Design review of a minibinder for an Actinomycetes SCP2 domain-containing protein

The target, an SCP2 domain-containing protein from Actinomycetes, or possibly one domain of it: MADTDPIAALGSADPKKLGRDEFVALLEQASELAASGAEVDLSSLEPQQFARLISRASDEQLKAVTARPELAERIFDELFRRMGEHYRPDRAKNTEAVVRWRINLNGSLKDGDSGDDSGVLRYECVLSEGTCTVHKSQEREPRVTVMIGPVEMLKLASNNASAPMLFMTGKLKVAGDVGFAAGLTKLFQIPQA

The starting binder, 91 residues long: SSEEADKVMEELEKRAEENGMSLEDAFEEYMKEVGGESMKEEFDKLWDAVSEDYLKDFDGNDPEELKKLKKKLMKALIEYKLEEDEEEESS

Folding the sequences together gives this model.
Amino acid sequence: MADTDPIAALGSADPKKLGRDEFVALLEQASELAASGAEVDLSSLEPQQFARLISRASDEQLKAVTARPELAERIFDELFRRMGEHYRPDRAKNTEAVVRWRINLNGSLKDGDSGDDSGVLRYECVLSEGTCTVHKSQEREPRVTVMIGPVEMLKLASNNASAPMLFMTGKLKVAGDVGFAAGLTKLFQIPQA
Amino acid sequence: SSEEADKVMEELEKRAEENGMSLEDAFEEYMKEVGGESMKEEFDKLWDAVSEDYLKDFDGNDPEELKKLKKKLMKALIEYKLEEDEEEESS
């Protein structure tokens, strides 16, 4: 059927009824609206719609989306922006910390320490005075660095995986304060599908 | 590495059996030897989070599944500590 509104199509889509290429095309269409400066973009997708979309997508569909670095970057830029907006200071009063995230698009968590930006997306979440401010720079001393693959990050951010479980299975690695990392998802409101 | 963490877990299981203690006690002794008392606190925080997630997804408590989860957490924390120590030696 012809889709006149990619965001509406994405929000009502059922990935179980889509092929891999159809799923990627929907996300590309929605992300291209954001890149073009349209008032309707990925941020218009409600958190529950996003969670449902990821919950019903296959790993093959998620891998196909994240195998496109420009698409992956647009998706994760929006994801981290939403994480900052949905920060719950009432759950973490007086928290002062820098959380560094490294999303390795090739899925390997043995990423080099520095010097090679190929295939790694980096974000810093600064938790201070009841707010979470997101930066793409690497300027601050982190309390914790979280290293994770892109499929796992999509699942984590949509409440379809938990950080402790990912840590136990080696799909999430932590440098720094591992106890602080264990409570990170509680600091953000992540609606269930 | 995961292989190094597996070997440590095997040693802890042997230590627990030989000394008539629980695996949890052997793990606590190991953590004190390599990471000091703060690593016990970190384990407890992590275990609270894991058990909370497990209870959301399952009806009732399954002691054997909880034992398996706890062993996985022990291994993950051992691996974390081994990697942390390697970075300190190289700096």

The site combines a hydrophobic helical patch (Pro164, Phe167, Met168), a strand carrying Lys173 and Val174, and a turn through Gly176 and Asp177 into a helix bearing Val178, Ala182 and Lys186. The binder lays its third and fourth helices against it. Every residue numbered above 100 here is the target's, and the rest are the binder's. All structures and binding effects are computed, and none is measured. Each step is compared with the baseline, the best design up to that point.

The first step is Ala76Asn, in the fourth helix, where the alanine rests against target Phe167 and Met168. The predicted effect is strongly negative. No reliable binding pose emerges, so the new contacts are unknown. A larger, polar side chain probably fits poorly against this hydrophobic patch.

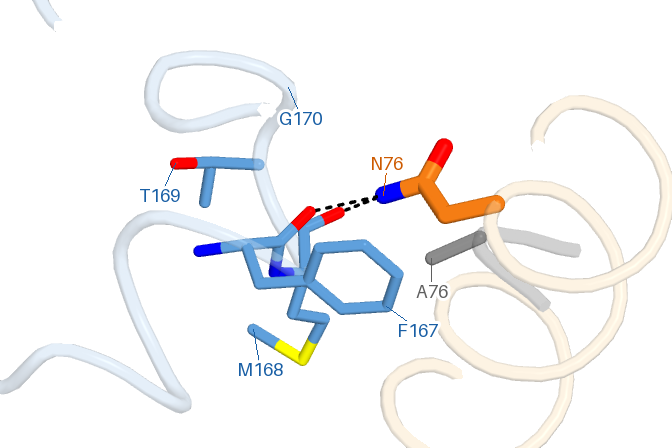
Ala76Asn near target Phe167 and Met168, with the old side chain gray, the new one orange and target residues blue. In every panel, a dashed line is a polar contact in that particular model; the text counts only contacts that most of the models share.

Ala76Met offers the same two target residues a long hydrophobic side chain in place of the methyl group. It ranks lower, again without a trustworthy pose. Since polar and nonpolar replacements both lose, limited room is the likely shared cause. Ala76 stays.

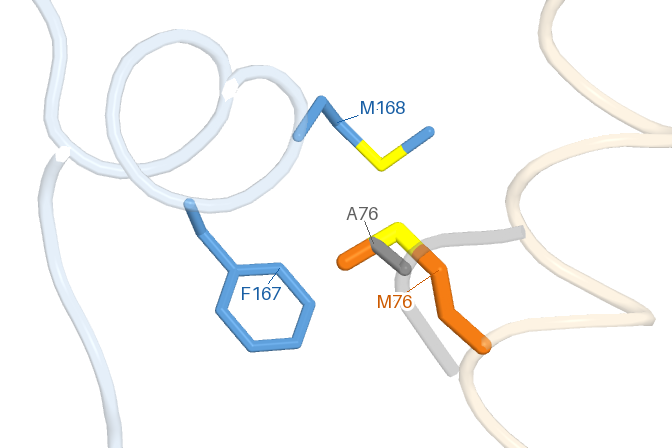
Ala76Met beside target Phe167 and Met168.

One turn along, Tyr80Asp replaces a ring that lies against target Phe167 and Val178 and hydrogen bonds to the Gly176 backbone. The ranking is essentially unchanged, and the mutation is not kept. Aspartate retains only the Phe167 contact, while binder Lys45 gains one with Gly179. The tyrosine seems to contribute less than its contacts suggest.

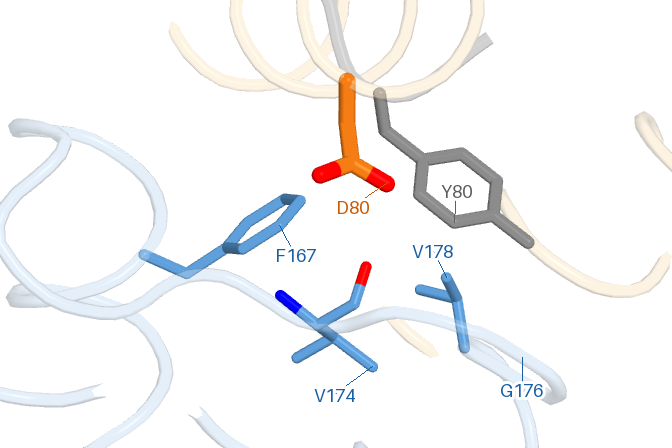
Tyr80Asp with target Phe167, Val174, Gly176 and Val178.

Tyr80Asn exchanges that same tyrosine for a small neutral amide. This design ranks much higher and becomes the baseline. Asn80 touches Phe167 and hydrogen bonds to the target backbone at Val174, binder Glu84 picks up a hydrogen bond to the Gly176 backbone, and Lys45 again reaches Gly179. Aspartate is nearly the same size, so shrinking the residue is not the whole explanation. The amide can donate a hydrogen bond and carries no charge, which probably suits the exposed strand backbone.

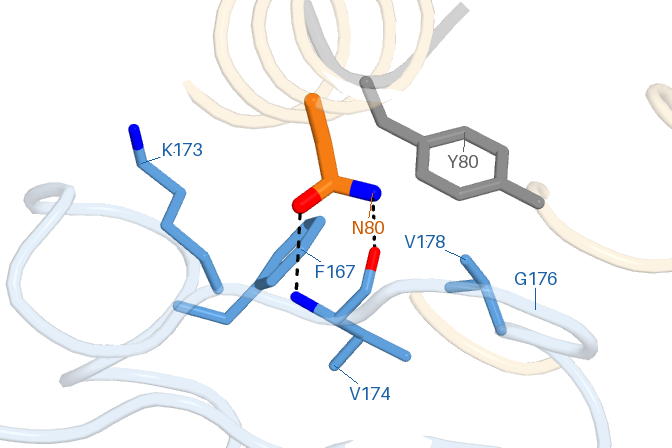
Tyr80Asn among target Phe167, Lys173, Val174, Gly176 and Val178.

In the third helix, Glu42Gln alters a residue that touches target Val178 and Gly179 and hydrogen bonds to the Val178 backbone, with its charge close to Asp177. The predicted effect is positive, and Gln42 joins Asn80 in the baseline. Glutamine preserves those interactions and also settles against Asp177. Removing repulsion between like charges while keeping the shape is the likely benefit.

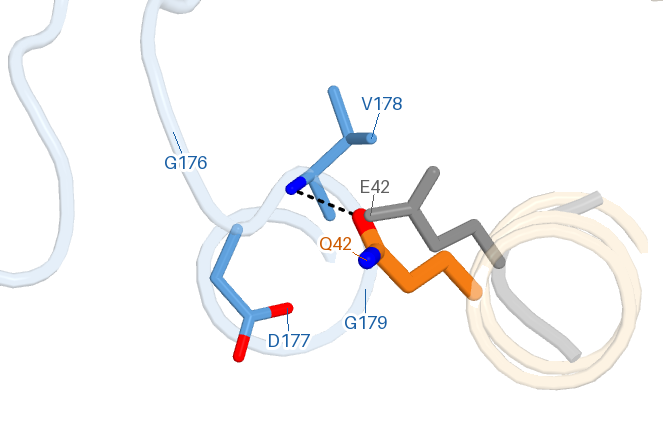
Glu42Gln beside the target stretch from Gly176 to Gly179.

Leu46Tyr enlarges a side chain seated on target Phe167 and Ala182. The design drops far below the baseline. Tyrosine adds Pro164 and Val178 to its neighbours, while binder Ala49 loses Pro164. Touching more of the target need not mean fitting it better, and the rigid ring and its hydroxyl may be hard to accommodate here.

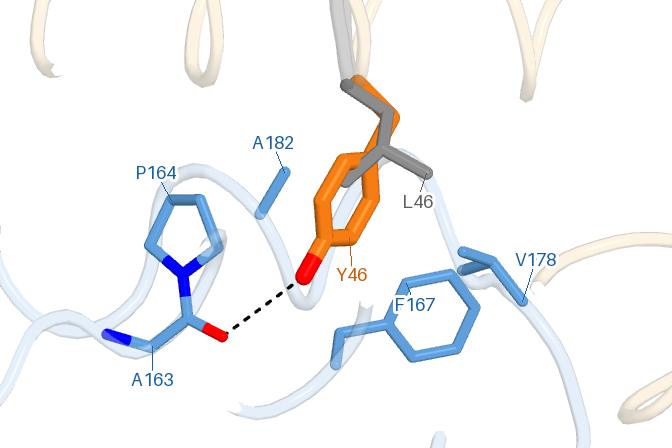
Leu46Tyr with target Pro164, Phe167, Val178 and Ala182.

Val34Ile changes a second-helix residue that has no lasting contact with the target. The predicted effect is neutral, so valine stays. Isoleucine does not reach the target either, though Asn80 now nestles against Val174. Ala49 again loses Pro164, which suggests that this contact matters little.

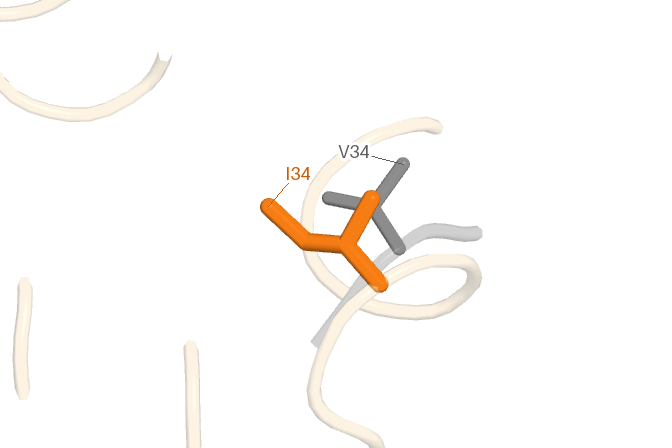
Val34Ile, with no target residue near enough to be drawn.

The next step is Gln42Asn + Leu77Trp + Asn80Thr. Gln42 lies along target Asp177 to Gly179, Leu77 touches Val178, and Asn80 links Phe167 with the Val174 backbone. The combination ranks far lower. Asn42 and Thr80 only graze the target, both backbone hydrogen bonds disappear, and Trp77 finds no steady partner. Binder Ala49, Ala76 and Glu84 also shed contacts. The interface appears to loosen broadly, but no single mutation can be blamed.

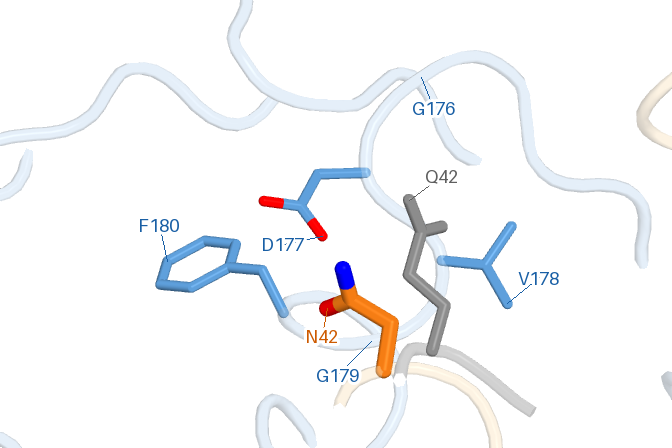
Gln42Asn, one of this step's mutations, near target Asp177, Val178 and Gly179.

Glu84Met replaces a fourth-helix residue that touches target Ala175 and hydrogen bonds to the Gly176 backbone. It ranks level with the baseline and is not adopted. Methionine spreads over Met147, Val174 and Ala175, and the Ala49 contact with Pro164 lapses. The new hydrophobic packing may roughly offset the lost hydrogen bond.

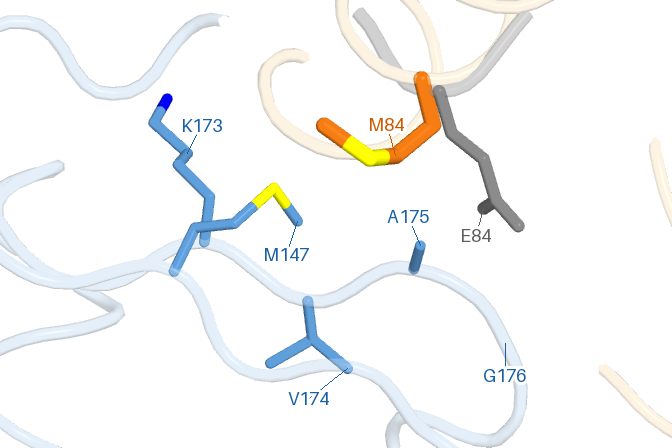
Glu84Met with target Met147, Val174, Ala175 and Gly176.

Val50Phe + Leu77Phe + Glu84Met combines that mutation with two aromatic rings. Beforehand, Val50 touches target Pro164 and Met168, Leu77 touches Val178, and Glu84 meets Ala175 and Gly176. The predicted effect is positive, and all three enter the baseline. Phe50 extends to Met165, Phe77 adds Phe167, and Met84 packs as it did alone, while Ala49 loses Pro164 and Leu73 loses Phe167. Fuller coverage of the hydrophobic patch is a plausible reason. Because Glu84Met was neutral by itself, one or both rings probably matter, though their shares cannot be separated.

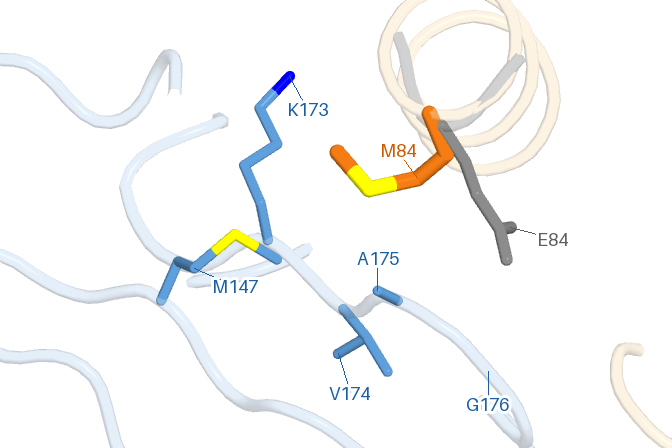
Glu84Met, as part of the combined step, with target Met147, Val174, Ala175 and Gly176.

Asn80His puts an imidazole where the amide meets target Phe167 and the Val174 backbone. The result ranks much lower. Histidine keeps both interactions and, along with binder Leu46, now touches Val178. However, Phe77 loses Phe167, and Met84 loses Met147 and Val174. The hydrogen bond is apparently not enough if the group making it is bulky enough to unseat its neighbours.

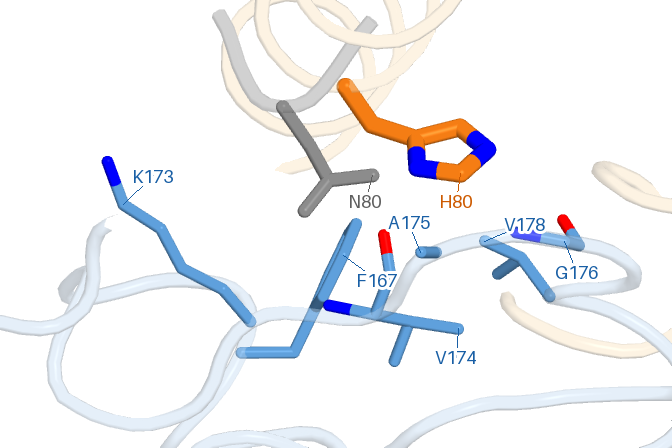
Asn80His among target Phe167, Val174 and Val178.

Glu86Leu changes a fourth-helix residue that only brushes target Lys110. The ranking hardly moves, and glutamate stays. Leucine makes no persistent contact, suggesting that the approach to the lysine is worth little.

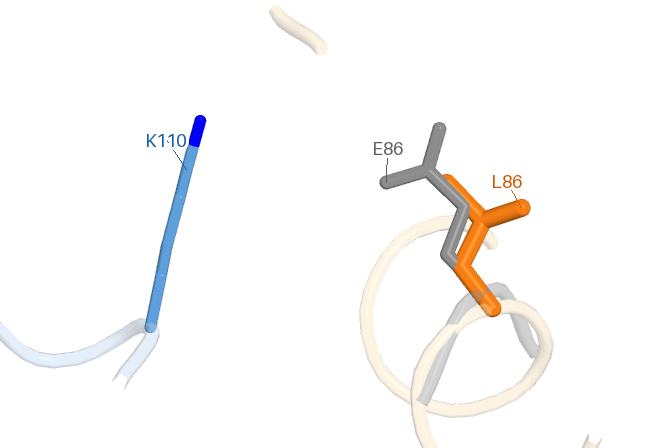
Glu86Leu near target Lys110.

Phe58His falls in a binder loop, where the phenylalanine has no regular contact with the target. Here the predicted effect is negligible, and the baseline stands. Histidine also stays clear of the target, which probably explains the indifference.

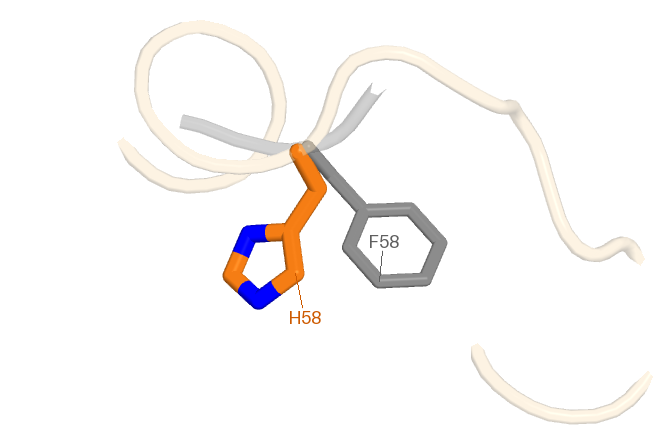
Phe58His, with no target residue within drawing range.

Glu86Met returns to the glutamate at the fringe of target Lys110. It ranks about the same and is not carried forward. Methionine finds no stable partner, although binder Glu83 gains some packing against Lys173. As with leucine, the position seems too peripheral to count.

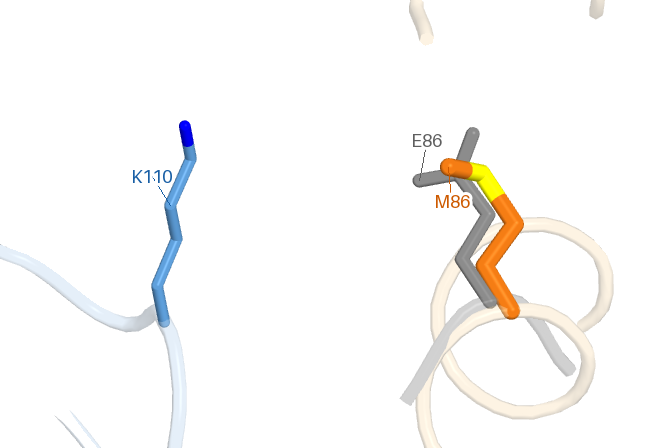
Glu86Met near target Lys110.

Leu73Ala + Phe77His + Glu83Lys alters the fourth helix, where Leu73 touches target Met168, Phe77 covers Phe167 and Val178, and Glu83 forms a salt bridge with Lys173. The predicted effect is sharply negative. Ala73 still reaches Met168, but His77 keeps only Val178, and Lys83 trades the salt bridge for a hydrogen bond to the Leu109 backbone. Asn80 gains packing on Val174, while Gln42 loses Gly179. Thinner hydrophobic cover and a positive charge near Lys173 could both contribute, and this step cannot tell them apart.

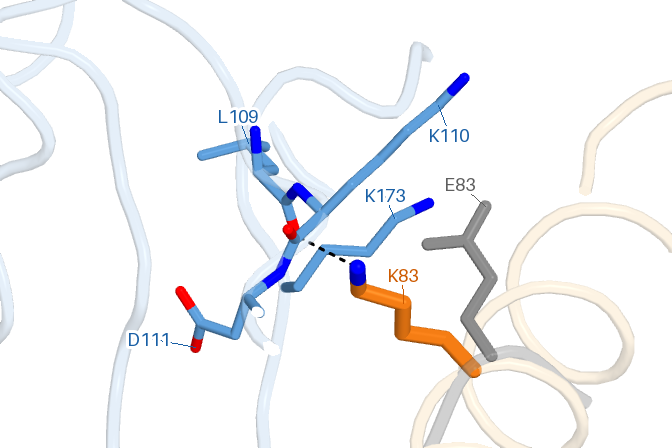
Glu83Lys, one of this step's mutations, with target Leu109, Lys110, Asp111 and Lys173.

The best design overall carries Glu42Gln + Val50Phe + Leu77Phe + Tyr80Asn + Glu84Met. It ranks far higher than the start, and its interface is predicted with confidence.

Its sequence: SSEEADKVMEELEKRAEENGMSLEDAFEEYMKEVGGESMKEQFDKLWDAFSEDYLKDFDGNDPEELKKLKKKLMKAFIENKLEMDEEEESS

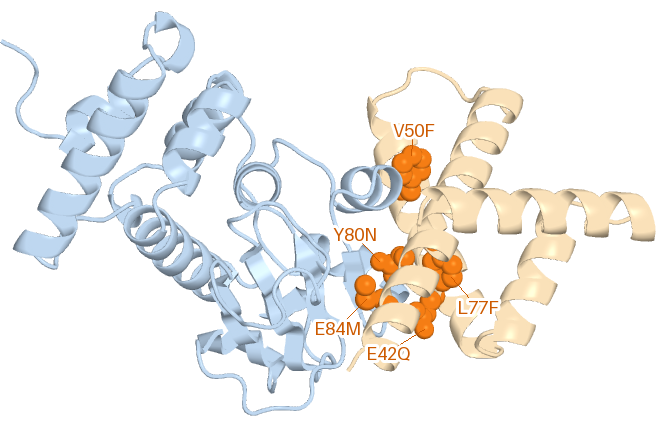
The whole final complex, with the target pale blue, the binder pale orange and the side chains that differ from the start as orange spheres.

For this target, the predictions favor closely fitted hydrophobic cover over Pro164, Phe167, Met168 and Val178. That means a tiny Ala76, leucine at binder positions 46 and 73, and phenylalanine at 50 and 77, with the rings supported only as part of a combination. Along the target's exposed backbone they favor neutral amides: a compact Asn80 at Val174, the largest gain from a single mutation, and Gln42 beside Asp177. Position 84 accepts methionine or glutamate. The best design also retains salt bridges from Glu52 to Lys186 and from Glu83 to Lys173, though neither is tested alone. The predictions argue against enlarging position 76, placing tyrosine at 46 or a ring at 80, and bringing a negative charge close to Asp177, while the mutations tried at 34, 58 and 86 offer nothing.